User: What surface does this antibody Fv cover on its target, a DUF5318 domain-containing protein from Actinomycetota?

Target: MLATVDYTLAKRALLNDVRTGMTSWTDVCDAHPELMRAAKHVGESSRRDCPVCSKTKLRLVTYVYGDGLREENGRVWPLDVGLSMAADRPGSWCYVVEVCVECQWNHLSEAFVARAV

Starting binder: VH: DVQLQESGPSLVKPSQTLSLTCSVTGDSVKYDLWSWIRKFPGNRLEYMGYVIHHLTILYNPSLKSRISITRDTSKNQYYLDLNSVTTEDTATYYCANFLPEYWGQGTLVTVSA VL: DIVLTQSPATLSVTPGNSVSLSCRASQSDVSNFHWYQQKSHESPRLLIKYATELASGIPSRFSGSGSGTDFTLSINSVETEDFGMYFCQQSSPDTATFGGGTKLEIK

This is the structural model for those sequences.
């Protein structure tokens, strides 16, 4: 069974670098326009505030990679659509992304490999 | 046609930083998973890490204190920085996409005084 | 923390004969399992993806089988162009590992 990767520690380390000035906030608030559109329109609301701007709750979307995806491979999807696509294709890599629609913060929240059902 | 090409120094001194560039043509670096893999003398392959679009990077735990993988979407390139190298870092370095399916030609980097 | 053990380390074969290469995973239920070929002075080439699927452009004399912890790459009627190194690989979002390789050489 493939495990789910939790990115909380990596996120914390990056945010500490931003807080201490080792990394500029403009280098972490750089979500691609396609990611922003997906997060705004179909992203799932989470209960967590943006760790950079604190102005809104983070949105969740999914990247999916796998054989048989063709043009869909590596594109961003609404969370539930991405999970459904992965369920149909065992062995697909799924990356759940948190996005702030106000300041464009973005970071991996979790990742996993889809299992056969 | 997707093509990947490594570039950078072929000789690096111990304790320095090894910096390599992967130039990607035929696809956009912002829409795939992009990795670095190296092959040591003796034919052992090691997956070093990857970046997924402009998001978080995952590194091989054995390298995590020394490695940085970054990208520049305007140049359609991604990069490897490996700090504090030793002669044990002598290897052929490959850039590659997801799976991987597409590989660069590979570039031999020798670490010696 | 998955170790892939390939055997044999070296396999000598006369062209025209068939061979099987073994890869054993230290943990079961690996679903992202692939085989690569690397000839001298060339980059690795994907042969088999997801344990059994022939990659694009790969001759049908190559095939993959296996599940759980035991995986096999088979080459029917080895051709001179097939000599080189063969690597198995598994991957997940938090780790990716290669086997130590099998060298296929002319007898």
């Amino acid at each position: 069974m493939l495990a789910t990767v939790d990115y909380t520690l990596a996120k914390r380390a990056l945010l500490n670098d931003v807080r201490t000035g080792m990394t500029s906030w403009t280098d972490v608030c750089d979500a691609h326009p396609e990611l922003m559109r997906a997060a705004k329109h179909v992203g799932e609301s989470s209960r967590r505030d943006c760790p950079v701007c604190s102005k809104t709750k983070l949105r969740l979307v999914t990247y999916v990679y796998g054989d048989g995806l063709r043009e869909e491979n590596g594109r961003v999807w609404p969370l539930d659509v991405g999970l459904s696509m992965a369920a149909d294709r065992p062995g697909s890599w799924c990356y759940v992304v948190e996005v702030c629609v106000e300041c464009q913060w973005n970071h991996l929240s979790e990742a996993f490999v889809a299992r056969a059902v | 046609d997707v093509q990947l090409q490594e570039s950078g120094p072929s000789l690096v001194k111990p304790s320095q930083t090894l910096s390599l560039t992967c130039s990607v043509t035929g696809d956009s670096v912002k829409y795939d998973l992009w990795s670095w893999i190296r092959k040591f003398p003796g034919n052992r392959l090691e997956y070093m890490g990857y970046v997924i679009h402009h998001l978080t990077i995952l590194y091989n735990p054995s390298l995590k204190s020394r490695i940085s993988i970054t990208r520049d979407t305007s140049k359609n390139q991604y990069y490897l920085d490996l700090n504090s190298v030793t002669t044990e870092d002598t290897a052929t370095y490959y850039c590659a996409n997801f799976l991987p399916e597409y590989w660069g030609q590979g570039t031999l980097v020798t670490v010696s005084a | 923390d998955i170790v892939l053990t390939q055997s044999p380390a070296t396999l000598s074969v006369t062209p025209g004969n068939s061979v099987s290469l073994s890869c054993r995973a230290s943990q079961s239920d690996v679903s992202n399992f692939h085989w690569y070929q690397q000839k001298s002075h060339e980059s690795p080439r994907l042969l088999i993806k997801y344990a059994t699927e022939l990659a694009s452009g790969i001759p049908s004399r190559f095939s993959g089988s296996g599940s759980g912890t035991d995986f096999t790459l088979s080459i029917n009627s080895v051709e001179t162009e097939d000599f080189g190194m063969y690597f198995c690989q598994q991957s997940s979002p938090d780790t990716a590992t290669f086997g130590g390789g099998t060298k296929l050489e002319i007898k």

Advisor: It covers strands bearing the aromatics Tyr63, Tyr65, Trp93 and Tyr95 and the aliphatics Val97, Leu108 and Val113, plus His32 and Asp67 in loops. All structures and outcomes here are computed; no binder is made or measured. Binder residues carry H: or L: for heavy or light chain, and target residues have no prefix. Numbering is sequential along each chain.

User: What do H:T56V and L:D29Y do?

Advisor: Neither original residue steadily touches the target. The candidate ranks about the same, so the start remains the parent, the design that receives further edits. Neither replacement makes lasting contact, which probably explains it.

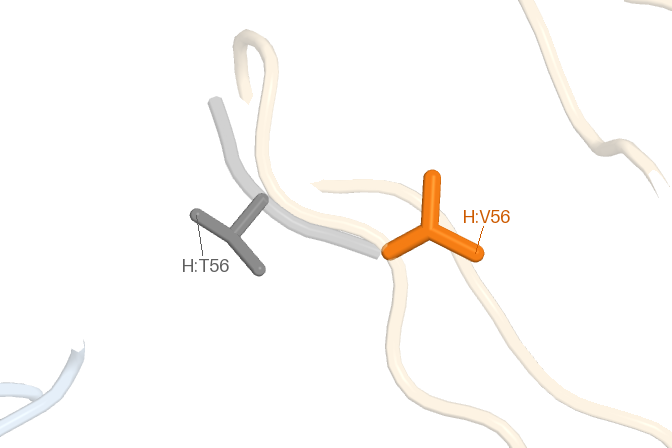
H:T56V, with the old binder overlaid on the new pose and no target residue near enough to draw (old side chains gray, new orange, target blue in close-ups). These views use one predicted model apiece and draw its polar contacts as dashes; only those that persist from model to model count as bonds in the text.

User: And H:F98D with L:Y50L?

Advisor: H:Phe98 lies against Gly66 and Trp93, and L:Tyr50 against Asp67. The pair is predicted to be severely damaging. No reliable pose emerges, so lost aromatic packing is only a guess at the cause.

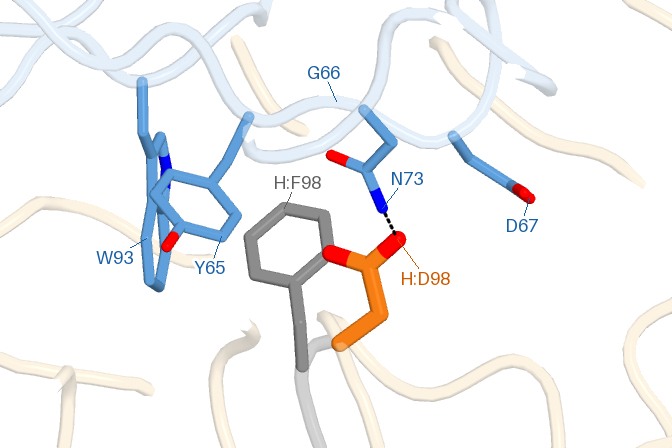
H:F98D with Gly66, Asp67 and Trp93.

User: What about H:H54W with L:A96V?

Advisor: H:His54 touches His32, while L:Ala96 has no steady partner. This candidate ranks better and becomes the parent. H:Trp54 spans His32 and Glu34, and L:Val96 reaches Trp93, so either may help by burying more surface.

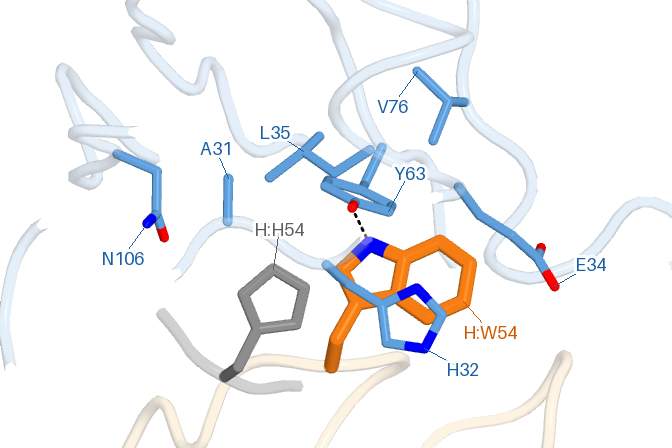
H:H54W with His32, Glu34 and Leu35.

User: How do L:S92Q and L:P93Y fare?

Advisor: L:Ser92 grazes Trp93 and Val113, while L:Pro93 nestles among Trp93, Tyr95, Ala111, Phe112 and Val113. The candidate is expected to be a much weaker binder. Its placement is uncertain; perhaps the loop needs proline's compact, rigid ring.

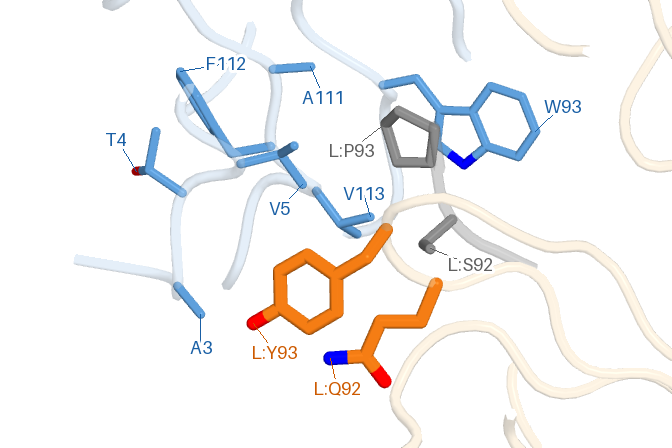
L:S92Q and L:P93Y overlaid on the parent's pose, with Trp93, Phe112 and Val113.

User: And H:L33I with L:S31A?

Advisor: H:Leu33 contacts Tyr65 and Trp93, and L:Ser31 brushes Val113. The edits are predicted to stabilize the complex, and both are kept. H:Ile33 holds the same partners, L:Ala31 settles against Val113, and L:Tyr50 gains a hydrogen bond to Asp67. A closer nonpolar fit may be responsible.

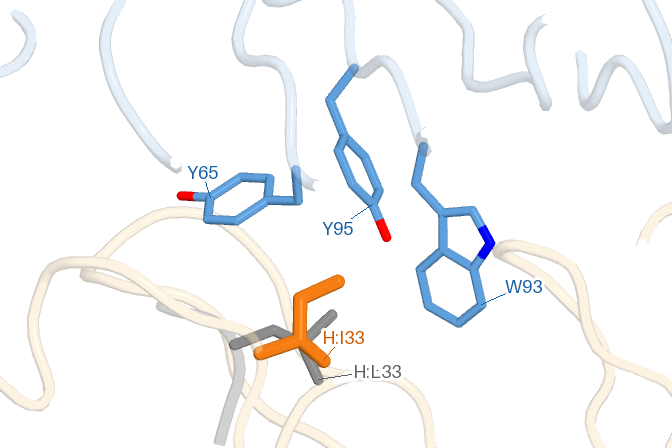
H:L33I with Tyr65, Trp93 and Tyr95.

User: What happens with H:Y50R and L:A31E?

Advisor: H:Tyr50 rests on Trp93 and Tyr95, hydrogen-bonding to the latter; L:Ala31 meets Val113. The result is far inferior by the score. Arginine keeps the bond but loses the Tyr95 packing, while L:Glu31 forms a salt bridge with Arg115. Placing charges on such nonpolar surfaces probably costs more than that bridge repays.

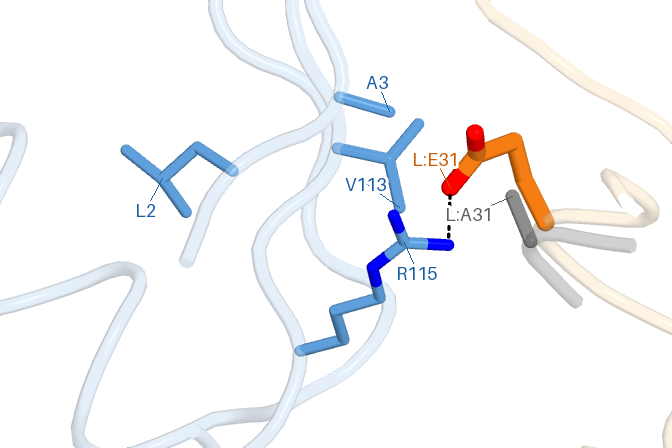
L:A31E with Ala3, Val113 and Arg115.

User: And H:H53R with H:W54Y?

Advisor: H:His53 hydrogen-bonds to Glu34, and H:Trp54 leans on His32. This candidate ranks worse. H:Arg53 gains a salt bridge and H:Tyr54 a hydrogen bond with Glu34, but contacts with Asp67 disappear elsewhere. Polar bonds compete with water and may not make up for tryptophan's broad ring.

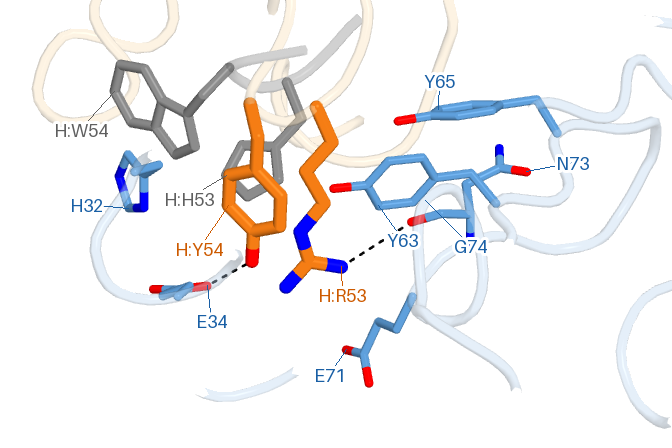
H:H53R and H:W54Y with His32, Glu34 and Tyr63.

User: What of H:W54G, L:E53T and L:D94L together?

Advisor: H:Trp54 covers His32, L:Glu53 has no regular contact, and L:Asp94 touches Val5. The combination is predicted to destabilize the complex greatly. Glycine hardly reaches His32, L:Thr53 stays free and L:Leu94 keeps Val5, making the missing ring the likeliest cause.

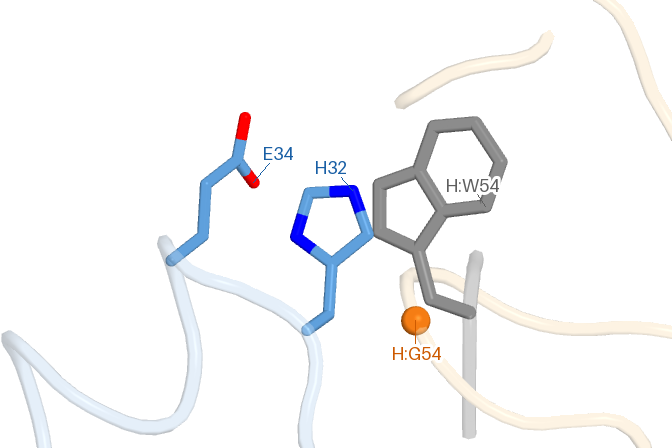
H:W54G with His32 and Glu34.

User: How about H:I33N with H:Y50W?

Advisor: Both original residues touch Trp93; H:Ile33 also meets Tyr65, and H:Tyr50 bonds to Tyr95. A much weaker binder is expected. Asparagine loses Trp93 and tryptophan loses Tyr95, suggesting that this aromatic cluster resists added polarity, added bulk or both.

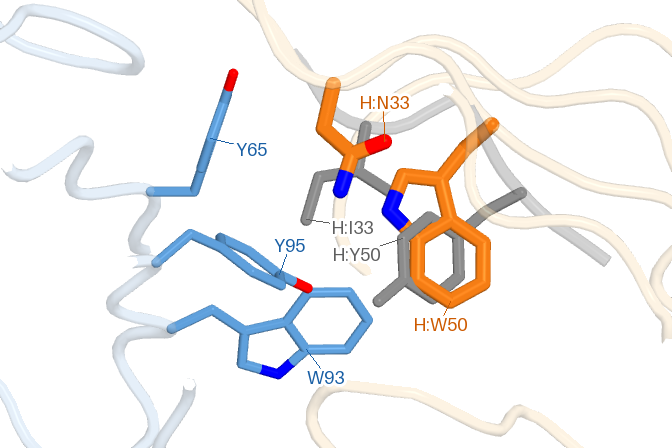
H:I33N and H:Y50W with Tyr65, Trp93 and Tyr95.

User: And H:Y31R, H:H53L and H:T56L?

Advisor: The H:Tyr31 backbone hydrogen-bonds to Asn73, H:His53 bonds to Glu34, and H:Thr56 lacks a steady partner. These edits are predicted to be advantageous, and all carry forward. H:Arg31 adds a bond to the Glu71 backbone, H:Leu53 meets Tyr63, and H:Leu56 reaches Tyr95 and Leu108, which the shorter valine does not. Wider hydrophobic coverage plausibly contributes.

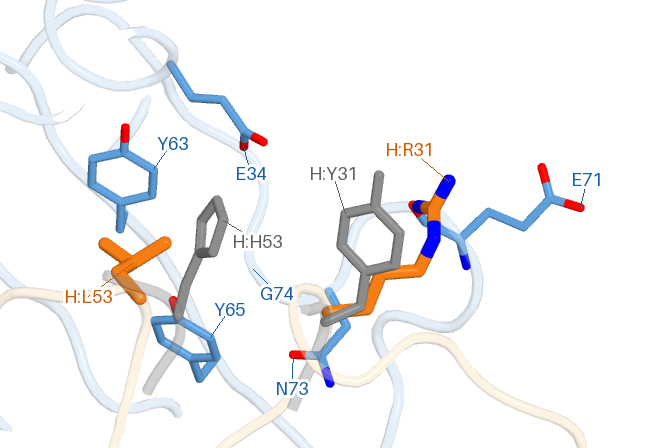
H:Y31R and H:H53L with Tyr63, Glu71 and Asn73.

User: What do H:L56G, H:L99Y and L:K49N do?

Advisor: H:Leu56 covers Tyr95 and Leu108, while H:Leu99 touches Asp67, the salt-bridge partner of L:Lys49. The candidate is inferior by the score. H:Tyr99 bonds to the Gly66 backbone, apparently too little to offset the loss of both the H:Leu56 packing and the salt bridge.

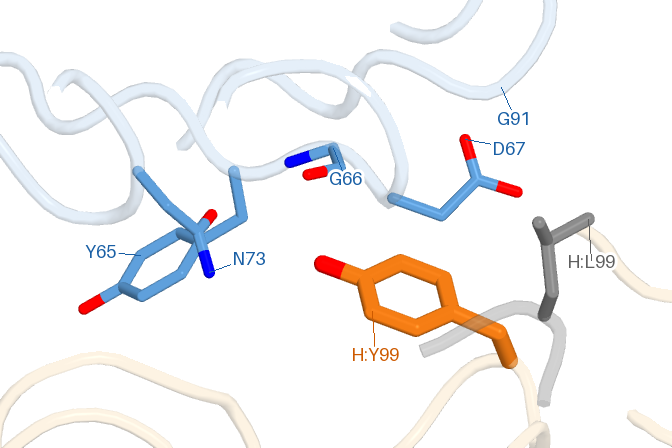
H:L99Y with Gly66 and Asp67.

User: And H:R31L with H:I52L?

Advisor: H:Arg31 bonds to Glu71 and Asn73, and H:Ile52 sits on Tyr65 and Tyr95. This pair ranks worse. H:Leu31 loses those bonds, and although H:Leu52 keeps its partners, H:Tyr50 no longer packs against Tyr95. Either loss could matter.

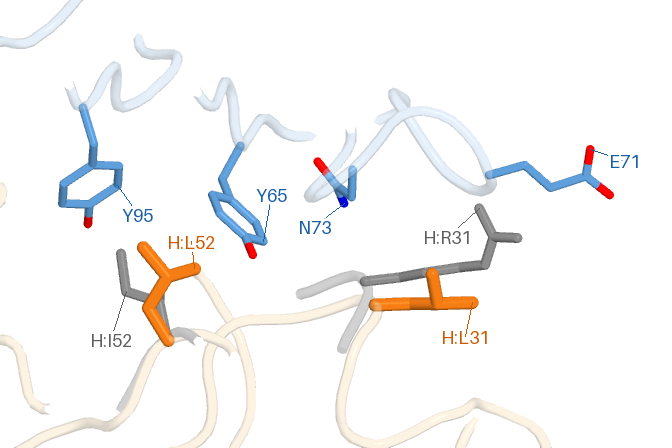
H:R31L and H:I52L with Tyr65, Glu71, Asn73 and Tyr95.

User: What about H:I52A with L:A55V?

Advisor: H:Ile52 contacts Tyr65 and Tyr95; L:Ala55 makes no lasting contact. The candidate is superior by the score and becomes the parent. H:Ala52 keeps only Tyr65, but H:Leu56 gains Tyr63 and Tyr65, and H:Leu55 gains His107. The smaller residue may let its neighbors settle closer. L:Val55 has no target contacts to explain any contribution.

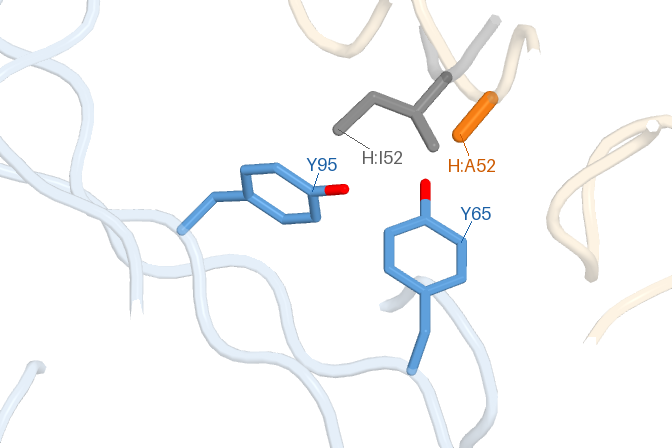
H:I52A with Tyr65 and Tyr95.

User: How do H:W54Y and H:L99M fare?

Advisor: H:Trp54 now lies on His32 and Leu35, and H:Leu99 on Asp67. The edits are predicted to be highly damaging. Tyrosine trades Leu35 for Glu34, while methionine retains Asp67. Reduced nonpolar burial may matter, though the contacts hardly explain so large a drop.

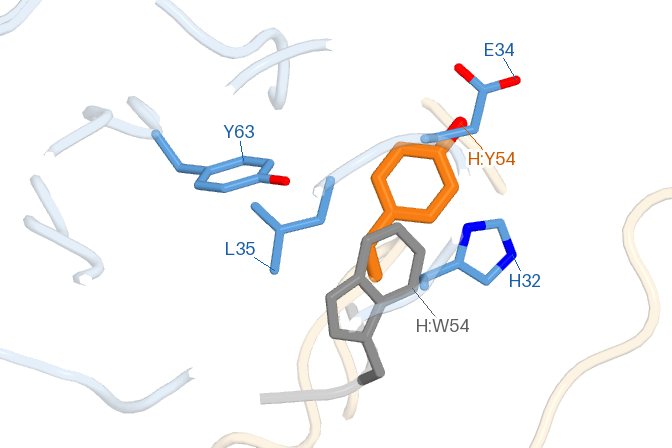
H:W54Y with His32, Glu34 and Leu35.

User: And H:W54F with H:L55D?

Advisor: H:Trp54 touches His32 and Leu35; H:Leu55 touches Val97, Asn106 and His107. This candidate ranks far worse. Phenylalanine keeps its partners and adds Tyr63 and Val76, whereas aspartate loses steady contact. A charge probably suits the Val97 patch poorly, though the ring change may also cost something.

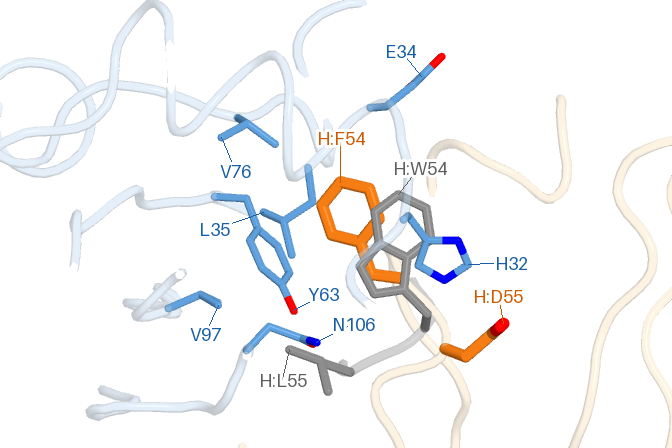
H:W54F and H:L55D with His32, Leu35, Val97 and Asn106.

User: What of H:I33L with L:S92D?

Advisor: H:Ile33 rests on Tyr65 and Trp93, and L:Ser92 skims Ala3, Trp93 and Val113. The pair is predicted to be tolerated, with little change, so the parent stays. Leucine retains Trp93 and aspartate remains peripheral, which may be why.

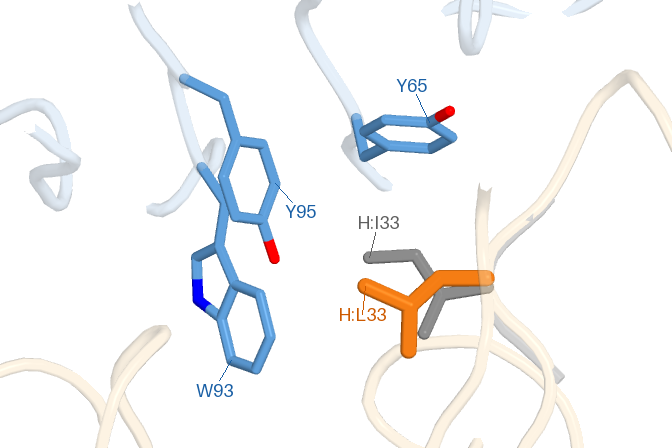
H:I33L with Tyr65, Trp93 and Tyr95.

User: And H:I33A with L:S91Y?

Advisor: H:Ile33 spans Tyr65 and Trp93, while L:Ser91 only grazes Trp93 and Val113. A weaker binder is expected. Alanine scarcely reaches the rings, L:Tyr91 presses on Val113, and the pose shifts. New light-chain contacts near Arg115 seem not to repay the lost central packing.

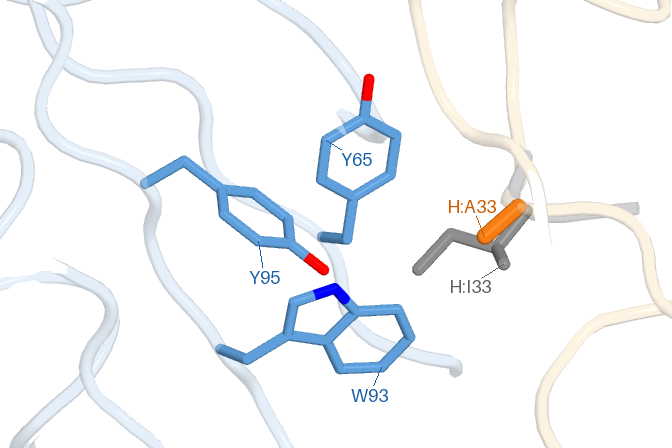
H:I33A with Tyr65, Trp93 and Tyr95.

User: What about H:I33L with H:L55D?

Advisor: H:Ile33 meets Tyr65 and Trp93, and H:Leu55 meets Val97, Asn106 and His107. The edits are predicted to destabilize the complex. H:Leu33 keeps both partners, but H:Asp55 again disengages. Since H:I33L is tolerated alongside L:S92D, H:L55D is the likelier cause.

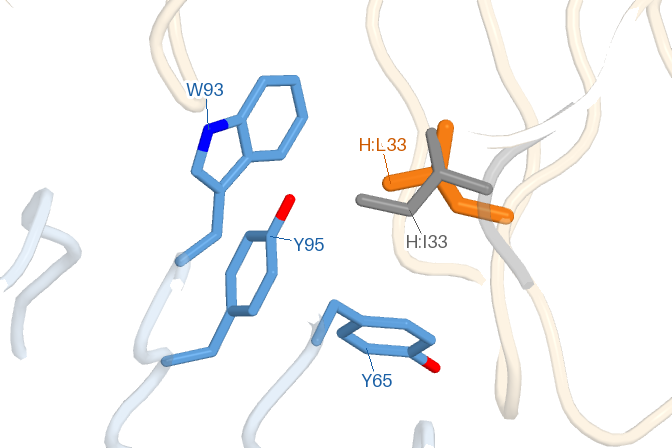
H:I33L with Tyr65, Trp93 and Tyr95.

User: Which design is best overall?

Advisor: The one carrying H:Y31R, H:L33I, H:I52A, H:H53L, H:H54W, H:T56L, L:S31A, L:A55V and L:A96V. It ranks far better than the start, and its interface is confidently predicted.

Final binder: VH: DVQLQESGPSLVKPSQTLSLTCSVTGDSVKRDIWSWIRKFPGNRLEYMGYVALWLLILYNPSLKSRISITRDTSKNQYYLDLNSVTTEDTATYYCANFLPEYWGQGTLVTVSA VL: DIVLTQSPATLSVTPGNSVSLSCRASQSDVANFHWYQQKSHESPRLLIKYATELVSGIPSRFSGSGSGTDFTLSINSVETEDFGMYFCQQSSPDTVTFGGGTKLEIK

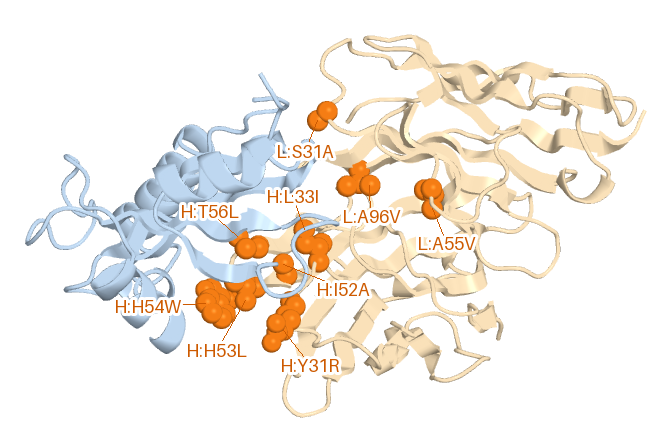
The final complex, with the target pale blue, the binder pale orange and side chains that differ from the start as orange spheres.

User: What does this target want from a binder?

Advisor: The predictions favor close nonpolar packing over its aromatic strands, though grouped edits make each position's role an inference. That means isoleucine or leucine at H:33, H:Tyr50 bonding to Tyr95, H:Phe98 and compact L:Pro93 against Trp93, and small H:Ala52 alongside H:Leu53 and H:Leu56.

Around that core, they favor broad H:Trp54 on His32 and Leu35, H:Leu55 on Val97, and L:Ala31 on Val113. Polar groups fit best at the target's loops, with H:Arg31 near Glu71 and Asn73, and L:Lys49 and L:Tyr50 at Asp67.

They disfavor candidates with charges at H:50, H:55 or H:98, smaller residues at H:54, tiny or polar ones at H:33, or bulky rings at L:91 or L:93. An added salt bridge or hydrogen bond is not expected to help when it comes at the cost of this packing.